# Fitting a nanobody to a bacterial isomerase domain

How can a binder cover exposed hydrophobic side chains without stranding the polar and charged groups beside them? That is the problem posed by this loop-rich site on a bacterial mannose-6-phosphate isomerase type II C-terminal domain-containing protein. Every structure and binding effect here is computed, not measured.

Target sequence: MIVNPNSRLSWQFHNRRKEIWRVYKNSVGIIRSMDNNQNEMEILNEGDIIKFQTEERHRLVGLSDIGVVAEIWIHTDFNNPSDEQDIVRLQDDYSRN

Starting nanobody: QVQLQESGGGLVQPGGSLRLSCAASGLTSSNYGMSWYRQAPGKERELVATTYSSTVRPQYADSVKGRFTISRDNAKNTVSLQMNSLKPEDTAVYYCNLMVVRGPRVENYWGQGTQVTVSS

The two are predicted to dock like this:
């Protein structure tokens, strides 16, 4: 995942996967919640790792420079693995529908 | 209007010390991070040190750990970079960055830069 300065990705969650994020380049912001309310932004530095649970809302936020984050999916339903259809977007700055 | 004033650059011998300072004016919020970046000729700008809040430990580039210390004075909205045991490879233009958090968005401001030269 790549996030530009002053930009942010979708506010979203997944029902059939967890995610592990590692900050690969520079620093990034994240917003996370178990409900739909966007909580205070947390800052992650290069090399930091964070894990998101199923149904945990999350958003990647660009800070002062381009941010690069590596992500790994951990499927939680072995009979129906997560895919692109398992993205529940609550808010998107680009109005993707 | 947010403005940044950098100071403290100069010429120093290897093993010497310098202290950079960056003062922010026009801030209406305490929810901001401050960072130092540097850019040597022909190289890309790189992060040197950052302090995003009083509750988050400062972060440093590996090349400066143990030699540089970032500190923040919230009363004066000032960030400083104490640079010890300076090496020729620390020669660069050093830039102050101010990142203001506005809900789920950020705004970035950059200083003009201050030259640091480490040379015999």
């Amino acid at each position: 995942m790549i996030v530009n300065p002053n930009s942010r990705l979708s506010w979203q969650f997944h029902n059939r996967r967890k995610e592990i994020w590692r900050v690969y380049k520079n620093s990034v912001g994240i917003i996370r919640s178990m409900d739909n309310n966007q909580n205070e932004m947390e800052i992650l530095n290069e090399g930091d790792i964070i894990k998101f649970q199923t149904e945990e809302r999350h958003r990647l936020v660009g800070l002062s420079d381009i941010g690069v984050v590596a992500e790994i999916w951990i499927h939680t339903d072995f009979n129906n693995p997560s895919d692109e259809q398992d993205i529940v977007r609550l808010q998107d700055d680009y109005s993707r529908n | 209007q947010v403005q940044l004033q950098e100071s403290g650059g100069g010429l120093v011998q290897p093993g010497g010390s310098l202290r950079l300072s960056c003062a922010a004016s026009g801030l209406t919020s305490s929810n901001y991070g401050m960072s130092w970046y540097r850019q040597a000729p022909g190289k890309e700008r790189e992060l040197v040190a950052t302090t995003y809040s009083s509750t988050v430990r400062p972060q440093y580039a590996d090349s400066v750990k143990g030699r540089f210390t970032i500190s923040r004075d919230n009363a004066k909205n000032t960030v400083s970079l104490q640079m010890n045991s300076l090496k020729p490879e620390d020669t660069a233009v050093y830039y102050c960055n101010l990142m203001v958090v506005r809900g789920p968005r950020v705004e970035n401001y950059w200083g003009q830069g201050t030259q640091v030269t480490v040379s015999s």

Numbering is sequential along each chain, not by an antibody scheme. Swaps are always in the nanobody, and each trial is compared with the template, the best design so far. The starting design has no reliable predicted placement on the target.

## Trial 1

What does Thr50→Glu/Tyr52→Asn/Arg105→Thr do across CDR2 and CDR3, where no contacts can yet be assigned?

Result: The model finds binding less likely. The variant is also unplaced, so contacts offer no explanation.

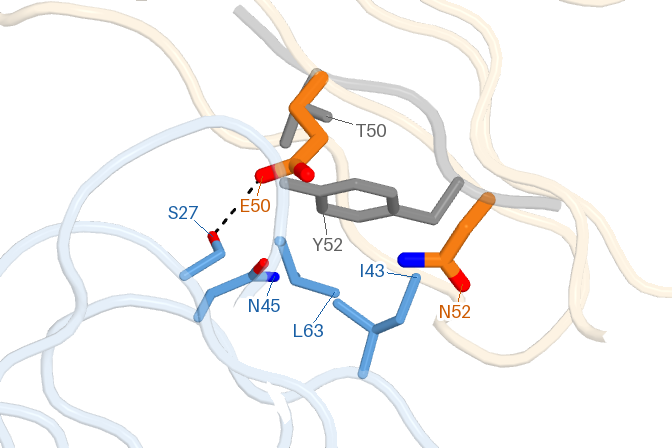
Tyr52→Asn/Thr50→Glu near target Ser27, Ile43, Asn45 and Leu63, with old side chains gray, new ones orange and target residues blue. Here and below, any dashes link polar atoms that lie close in one sampled model; the discussion ignores those that don't recur across predictions.

## Trial 2

How do larger side chains fare in the same loops, with Thr50→Gln/Gln59→Tyr/Val101→Trp?

Result: This variant is less likely to bind, by the model, and its position remains uncertain.

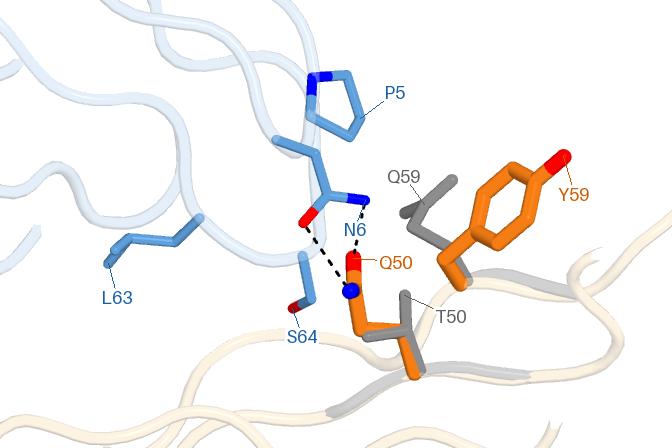
Gln59→Tyr/Thr50→Gln near target Asn6, Leu63 and Ser64, with the template overlaid on the variant's pose.

## Trial 3

What about Asn31→Tyr/Arg105→Tyr/Asn108→Val, which makes CDR1 and CDR3 more hydrophobic?

Result: Predicted binding becomes less likely, again without a dependable interface to interpret.

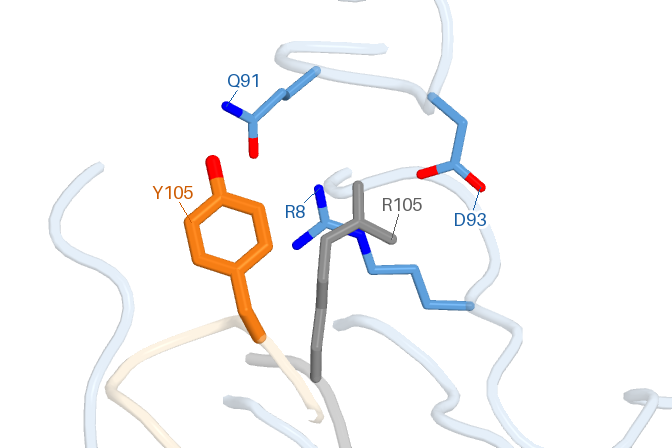
Arg105→Tyr near target Arg8, Gln91 and Asp93.

## Trial 4

Tyr52→Gln/Val101→Leu/Val106→Ile removes a CDR2 ring and enlarges two CDR3 side chains. What follows?

Result: The modelled chance of binding falls, and no clear placement emerges.

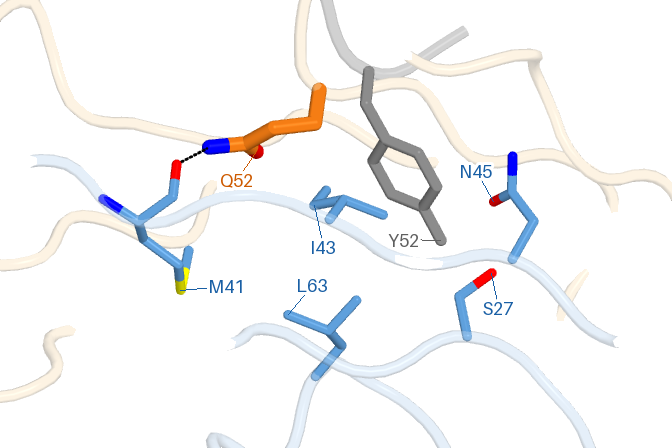
Tyr52→Gln near target Ser27, Ile43 and Leu63.

## Trial 5

What happens with Thr55→Asn alone, exchanging a CDR2 hydroxyl for an amide?

Result: The design is more likely to bind, by the model, and becomes the template. It now has a defined position, with Asn55 hydrogen-bonding to target Asn45. An amide reaches farther than threonine's hydroxyl, which may help anchor the loop.

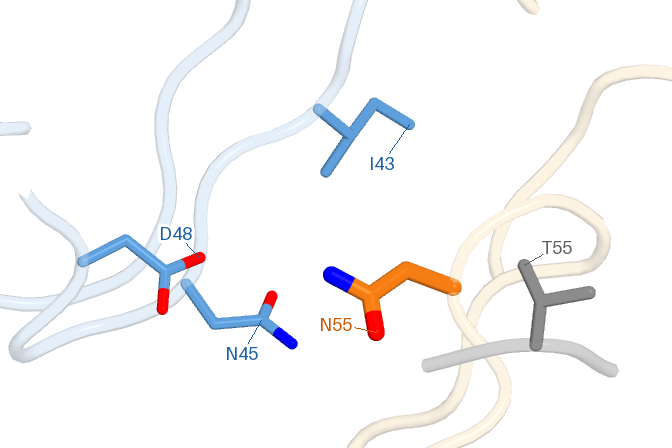
Thr55→Asn near target Ile43, Asn45 and Asp48, with the previous template overlaid on the variant's pose.

## Trial 6

In CDR3, Met99 rests on target Leu63, Gly103 grazes target Met41, and Asn108 hydrogen-bonds to target Asn6 and Ser64. How does Met99→Leu/Gly103→Gln/Asn108→Ile fare?

Result: Binding is far less likely in the model, and the placement becomes unreliable. Isoleucine cannot make Asn108's side-chain hydrogen bonds, though any of the swaps could be responsible.

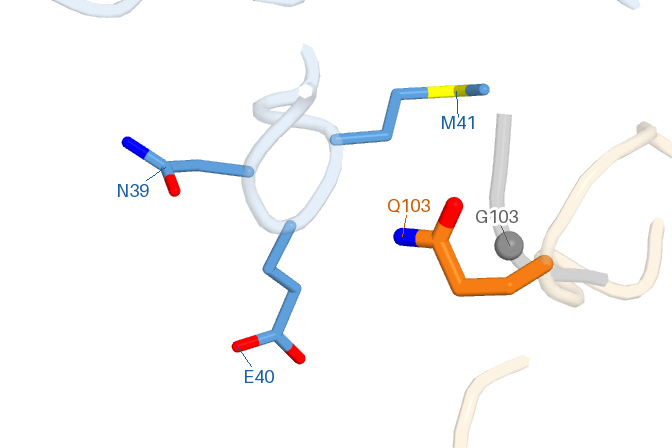
Gly103→Gln near target Asn39, Glu40 and Met41, overlaid on the template's pose.

## Trial 7

Asn55 bonds to target Asn45, Asn108 to target Asn6 and Ser64, and CDR2's Arg57 forms a salt bridge with target Asp48. What does Asn55→Thr/Arg57→His/Asn108→Phe do?

Result: The model rates it less likely to bind and cannot place it securely. Several polar links change together, so their contributions are inseparable.

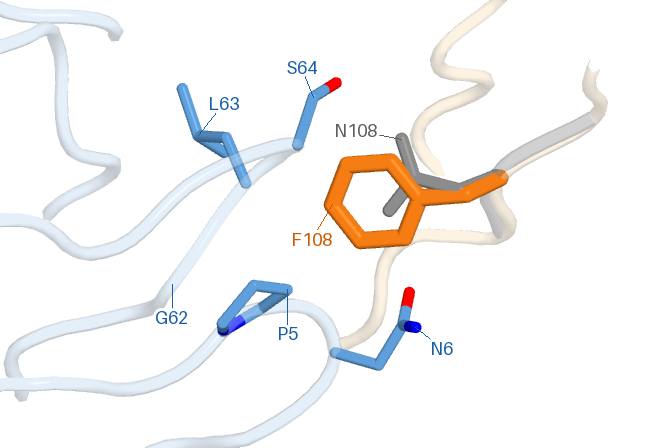
Asn108→Phe near target Asn6, Leu63 and Ser64, overlaid on the template's pose.

## Trial 8

Arg105 lies near the similarly charged target Arg8, Glu107 has no lasting partner, and Asn108 bonds to target Asn6 and Ser64. What comes of Arg105→Lys/Glu107→Leu/Asn108→Gly?

Result: Predicted binding is much less likely, with no trustworthy placement. Losing Asn108 is again a suspect, but it never changes alone.

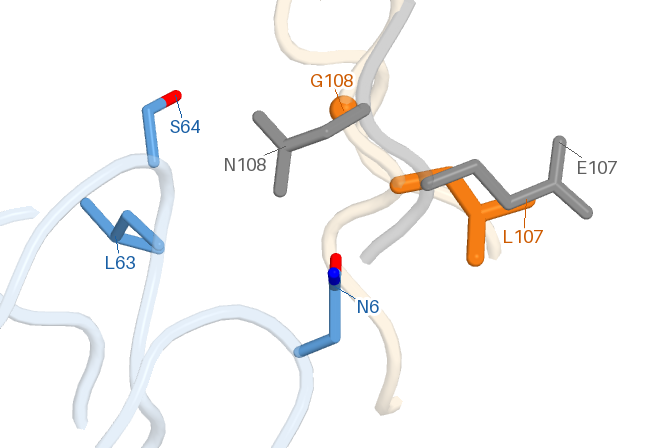
Asn108→Gly/Glu107→Leu near target Asn6, Leu63 and Ser64, overlaid on the template's pose.

## Trial 9

Tyr52 lies against target Ser27, Ile43 and Leu63, while CDR3's Asn97 and Gly103 brush target Ser64 and Met41, respectively. How does Tyr52→Asn/Asn97→Gly/Gly103→Tyr compare?

Result: The modelled likelihood of binding drops sharply, and the interface becomes uncertain. A small amide probably cannot cover what the Tyr52 ring covers, although the other swaps may contribute.

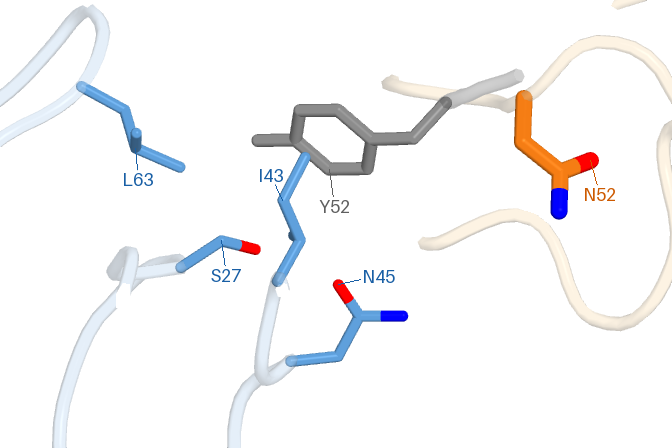
Tyr52→Asn near target Ser27, Ile43 and Leu63, overlaid on the template's pose.

## Trial 10

Pro104 touches target Ile31, Arg105 sits near target Arg8, and Val106 meets target Met41. What does Pro104→Asn/Arg105→Val/Val106→Pro achieve?

Result: It is less likely to bind, by the model, though still placed. Asn104 keeps target Ile31 and hydrogen-bonds to the backbone of target Asn39 and Met41. Val105 only skims target Arg8, and Pro106 shifts to target Asn6 and Val61. These contacts do not readily explain the decline.

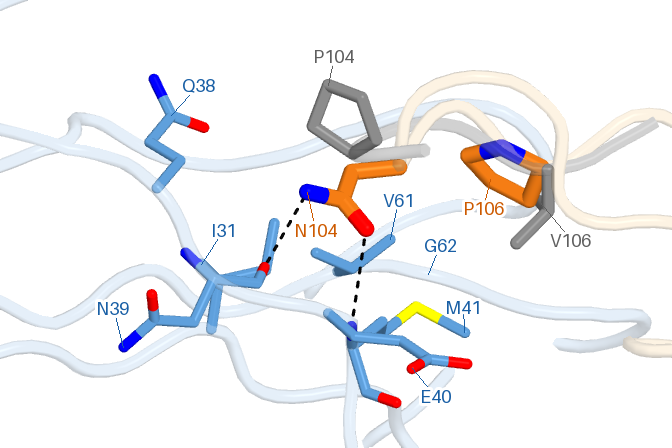
Pro104→Asn/Val106→Pro near target Ile31, Asn39, Met41 and Val61.

## Trial 11

Tyr52 covers target Ser27, Ile43 and Leu63, Arg57 pairs with target Asp48, and Val106 touches target Met41. What about Tyr52→His/Arg57→Tyr/Val106→Asn?

Result: The model makes binding far less likely and gives no firm placement. Weaker hydrophobic packing and the missing positive charge are both plausible causes.

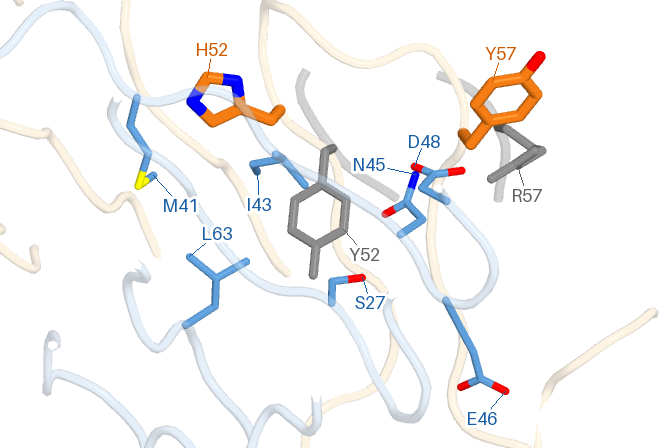
Tyr52→His/Arg57→Tyr near target Ser27, Ile43, Asp48 and Leu63.

## Trial 12

What does Arg57→Gly alone do, removing the side chain paired with target Asp48?

Result: Binding becomes less likely, by the model, and the placement is lost. This suggests the salt bridge helps hold CDR2, though glycine may also loosen the loop.

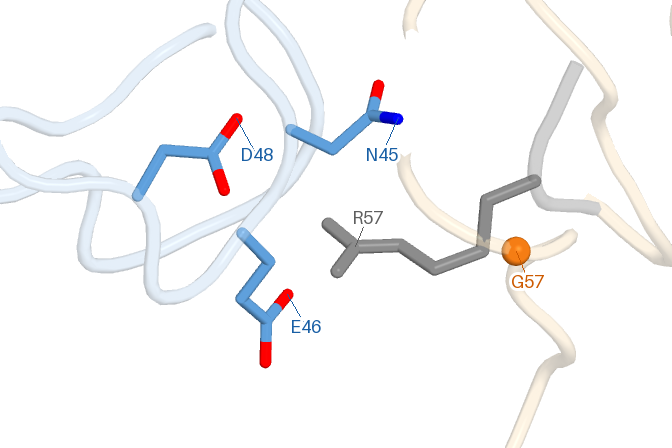
Arg57→Gly near target Asn45, Glu46 and Asp48.

## Trial 13

Asn55 hydrogen-bonds to target Asn45. How does Asn55→His, offering a polar ring, compare?

Result: The predicted chance of binding declines, and the position is uncertain. Both histidine and threonine can hydrogen-bond, so asparagine's particular geometry seems to matter.

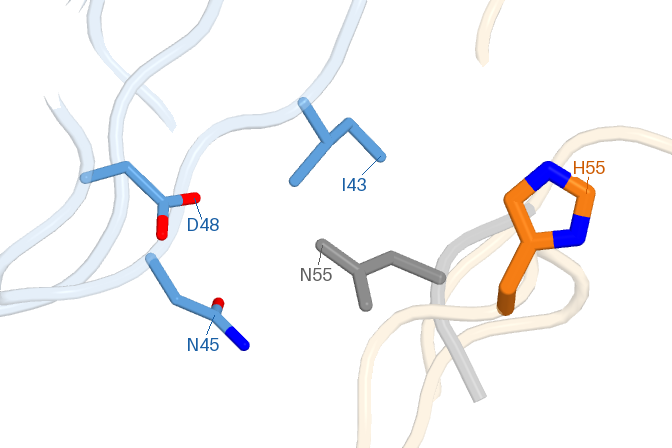
Asn55→His near target Ile43, Asn45 and Asp48.

## Trial 14

CDR2's Val56 has no persistent contact, Gly103 grazes target Met41, and Pro104 rests on target Ile31. What follows from Val56→Pro/Gly103→Gln/Pro104→Val?

Result: By the model, this design is far more likely to bind, and all three swaps enter the template. Val104 packs against target Ile31 and Gln38, and its backbone hydrogen-bonds to target Arg8. Asn55 gains packing and a hydrogen bond at target Ile43, the bond going to its backbone. Pro56 still lacks a partner, and Gln103 only grazes target Met41.

Moving proline between loops may reshape both, but no swap can be credited alone. Gly103→Gln also appears in trial 6, so its companions evidently matter.

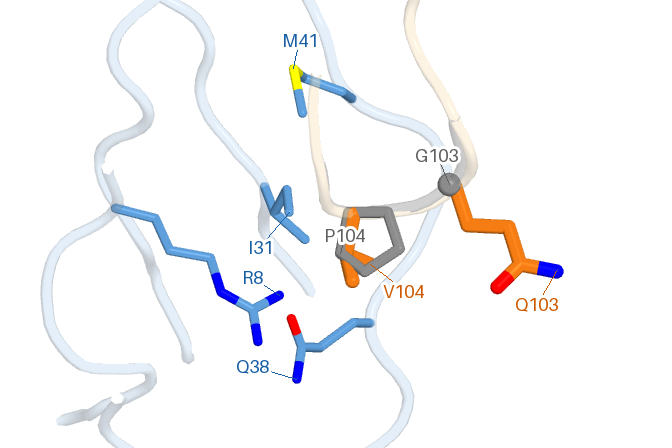
Pro104→Val/Gly103→Gln near target Arg8, Ile31, Gln38 and Met41.

## Trial 15

Val101 touches target Met41, and Val106 touches target Met41 and Leu63. Arg105 presses against target Arg8 while forming a salt bridge with target Asp93. What does Val101→Ile/Arg105→Lys/Val106→Tyr do?

Result: Modelled binding is more likely, making this the template. Ile101 spans target Met41 and Ile43. Tyr106 lies on target Gly62 and Leu63 and hydrogen-bonds to the backbone of target Asn6 and Gly62. Lys105 merely brushes target Met41, giving up both the repulsion and the salt bridge.

Tyr52 and framework residues Tyr37 and Leu47 now engage target Ser64. Hydrogen bonds disappear from Asn97 to target Ser64, Val104 to target Arg8, and Asn108 to target Asn6. Broader packing may outweigh those losses, though the swaps are not separated.

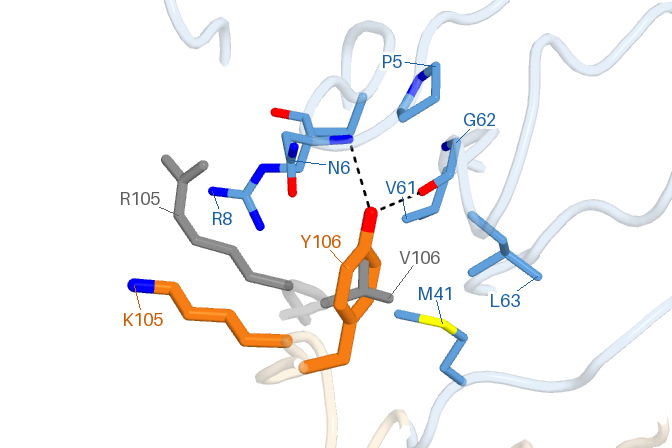
Val106→Tyr/Arg105→Lys near target Asn6, Arg8, Gly62 and Leu63.

## Trial 16

CDR1's Asn31 hydrogen-bonds to target Glu40. What happens with Asn31→Asp, similar in shape but charged?

Result: The model judges binding less likely. Asp31 puts a negative charge beside target Glu40, probably turning attraction into repulsion. Leu47 also loses contact with target Ser64.

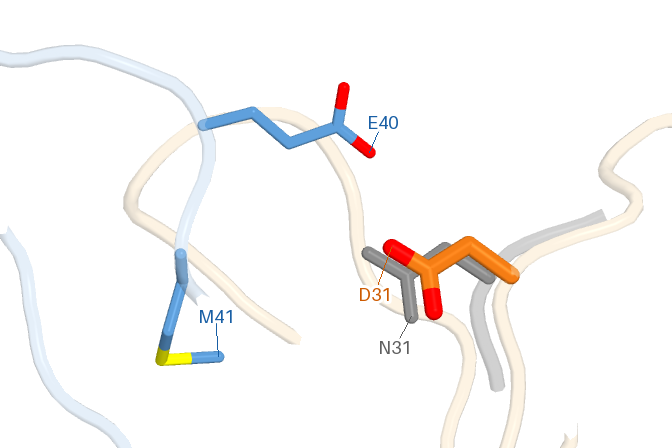
Asn31→Asp near target Glu40 and Met41.

## Trial 17

Tyr52 packs against target Ser27, Ile43 and Leu63 and hydrogen-bonds to target Ser64. What does Tyr52→Gly do?

Result: The variant is far less likely to bind, by the model, and has no reliable placement. This isolated swap suggests that tyrosine's broad ring and hydroxyl are central to the interface.

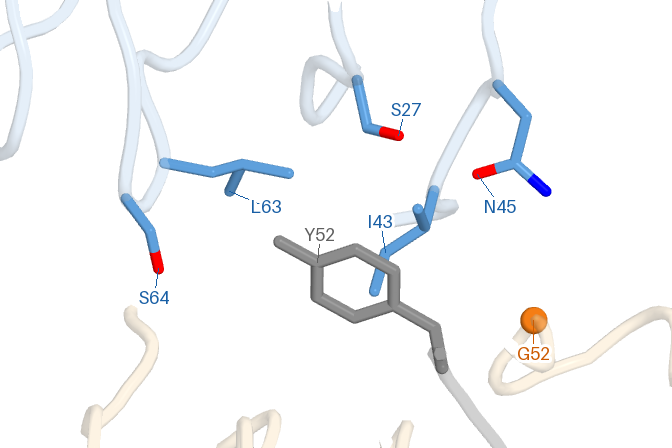
Tyr52→Gly near target Ser27, Ile43, Leu63 and Ser64.

## What this target wants from a binder

The best design comes from trial 15 and carries Thr55→Asn/Val56→Pro/Val101→Ile/Gly103→Gln/Pro104→Val/Arg105→Lys/Val106→Tyr. The model finds it far more likely to bind than the start, with moderate confidence in its interface.

Final nanobody: QVQLQESGGGLVQPGGSLRLSCAASGLTSSNYGMSWYRQAPGKERELVATTYSSNPRPQYADSVKGRFTISRDNAKNTVSLQMNSLKPEDTAVYYCNLMVIRQVKYENYWGQGTQVTVSS

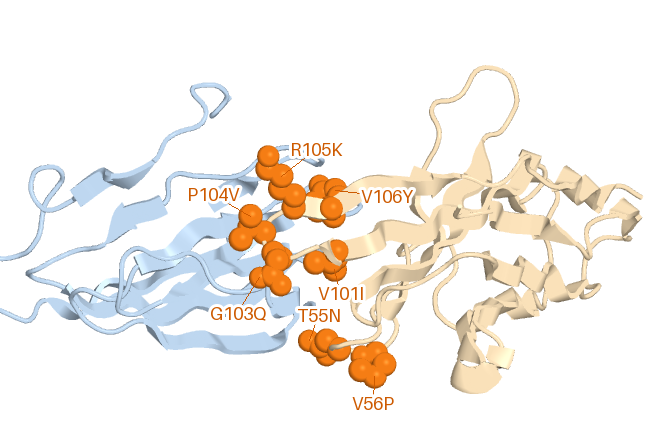
The final complex, with the target pale blue, the nanobody pale orange and changed side chains as orange spheres.

The predictions favor a CDR2 with tyrosine at 52 over target Ile43 and Leu63, an asparagine at 55 bonding to target Ile43, Asn45 and Asp48, and a positive arginine at 57 facing target Asp48. In CDR1, they favor a neutral amide at 31 beside target Glu40. Single swaps support each choice.

In CDR3, where evidence comes from combined swaps, they favor hydrophobic side chains: Met99 on target Leu63, Ile101 on target Met41 and Ile43, and Val104 on target Ile31. Tyr106 adds both packing and hydrogen bonds around target Gly62, while Gln103 pairs backbone to backbone with target Met41.

The predictions argue against shrinking binder position 52, replacing the amide at 55, stripping the charge from 57, or placing an acid opposite target Glu40.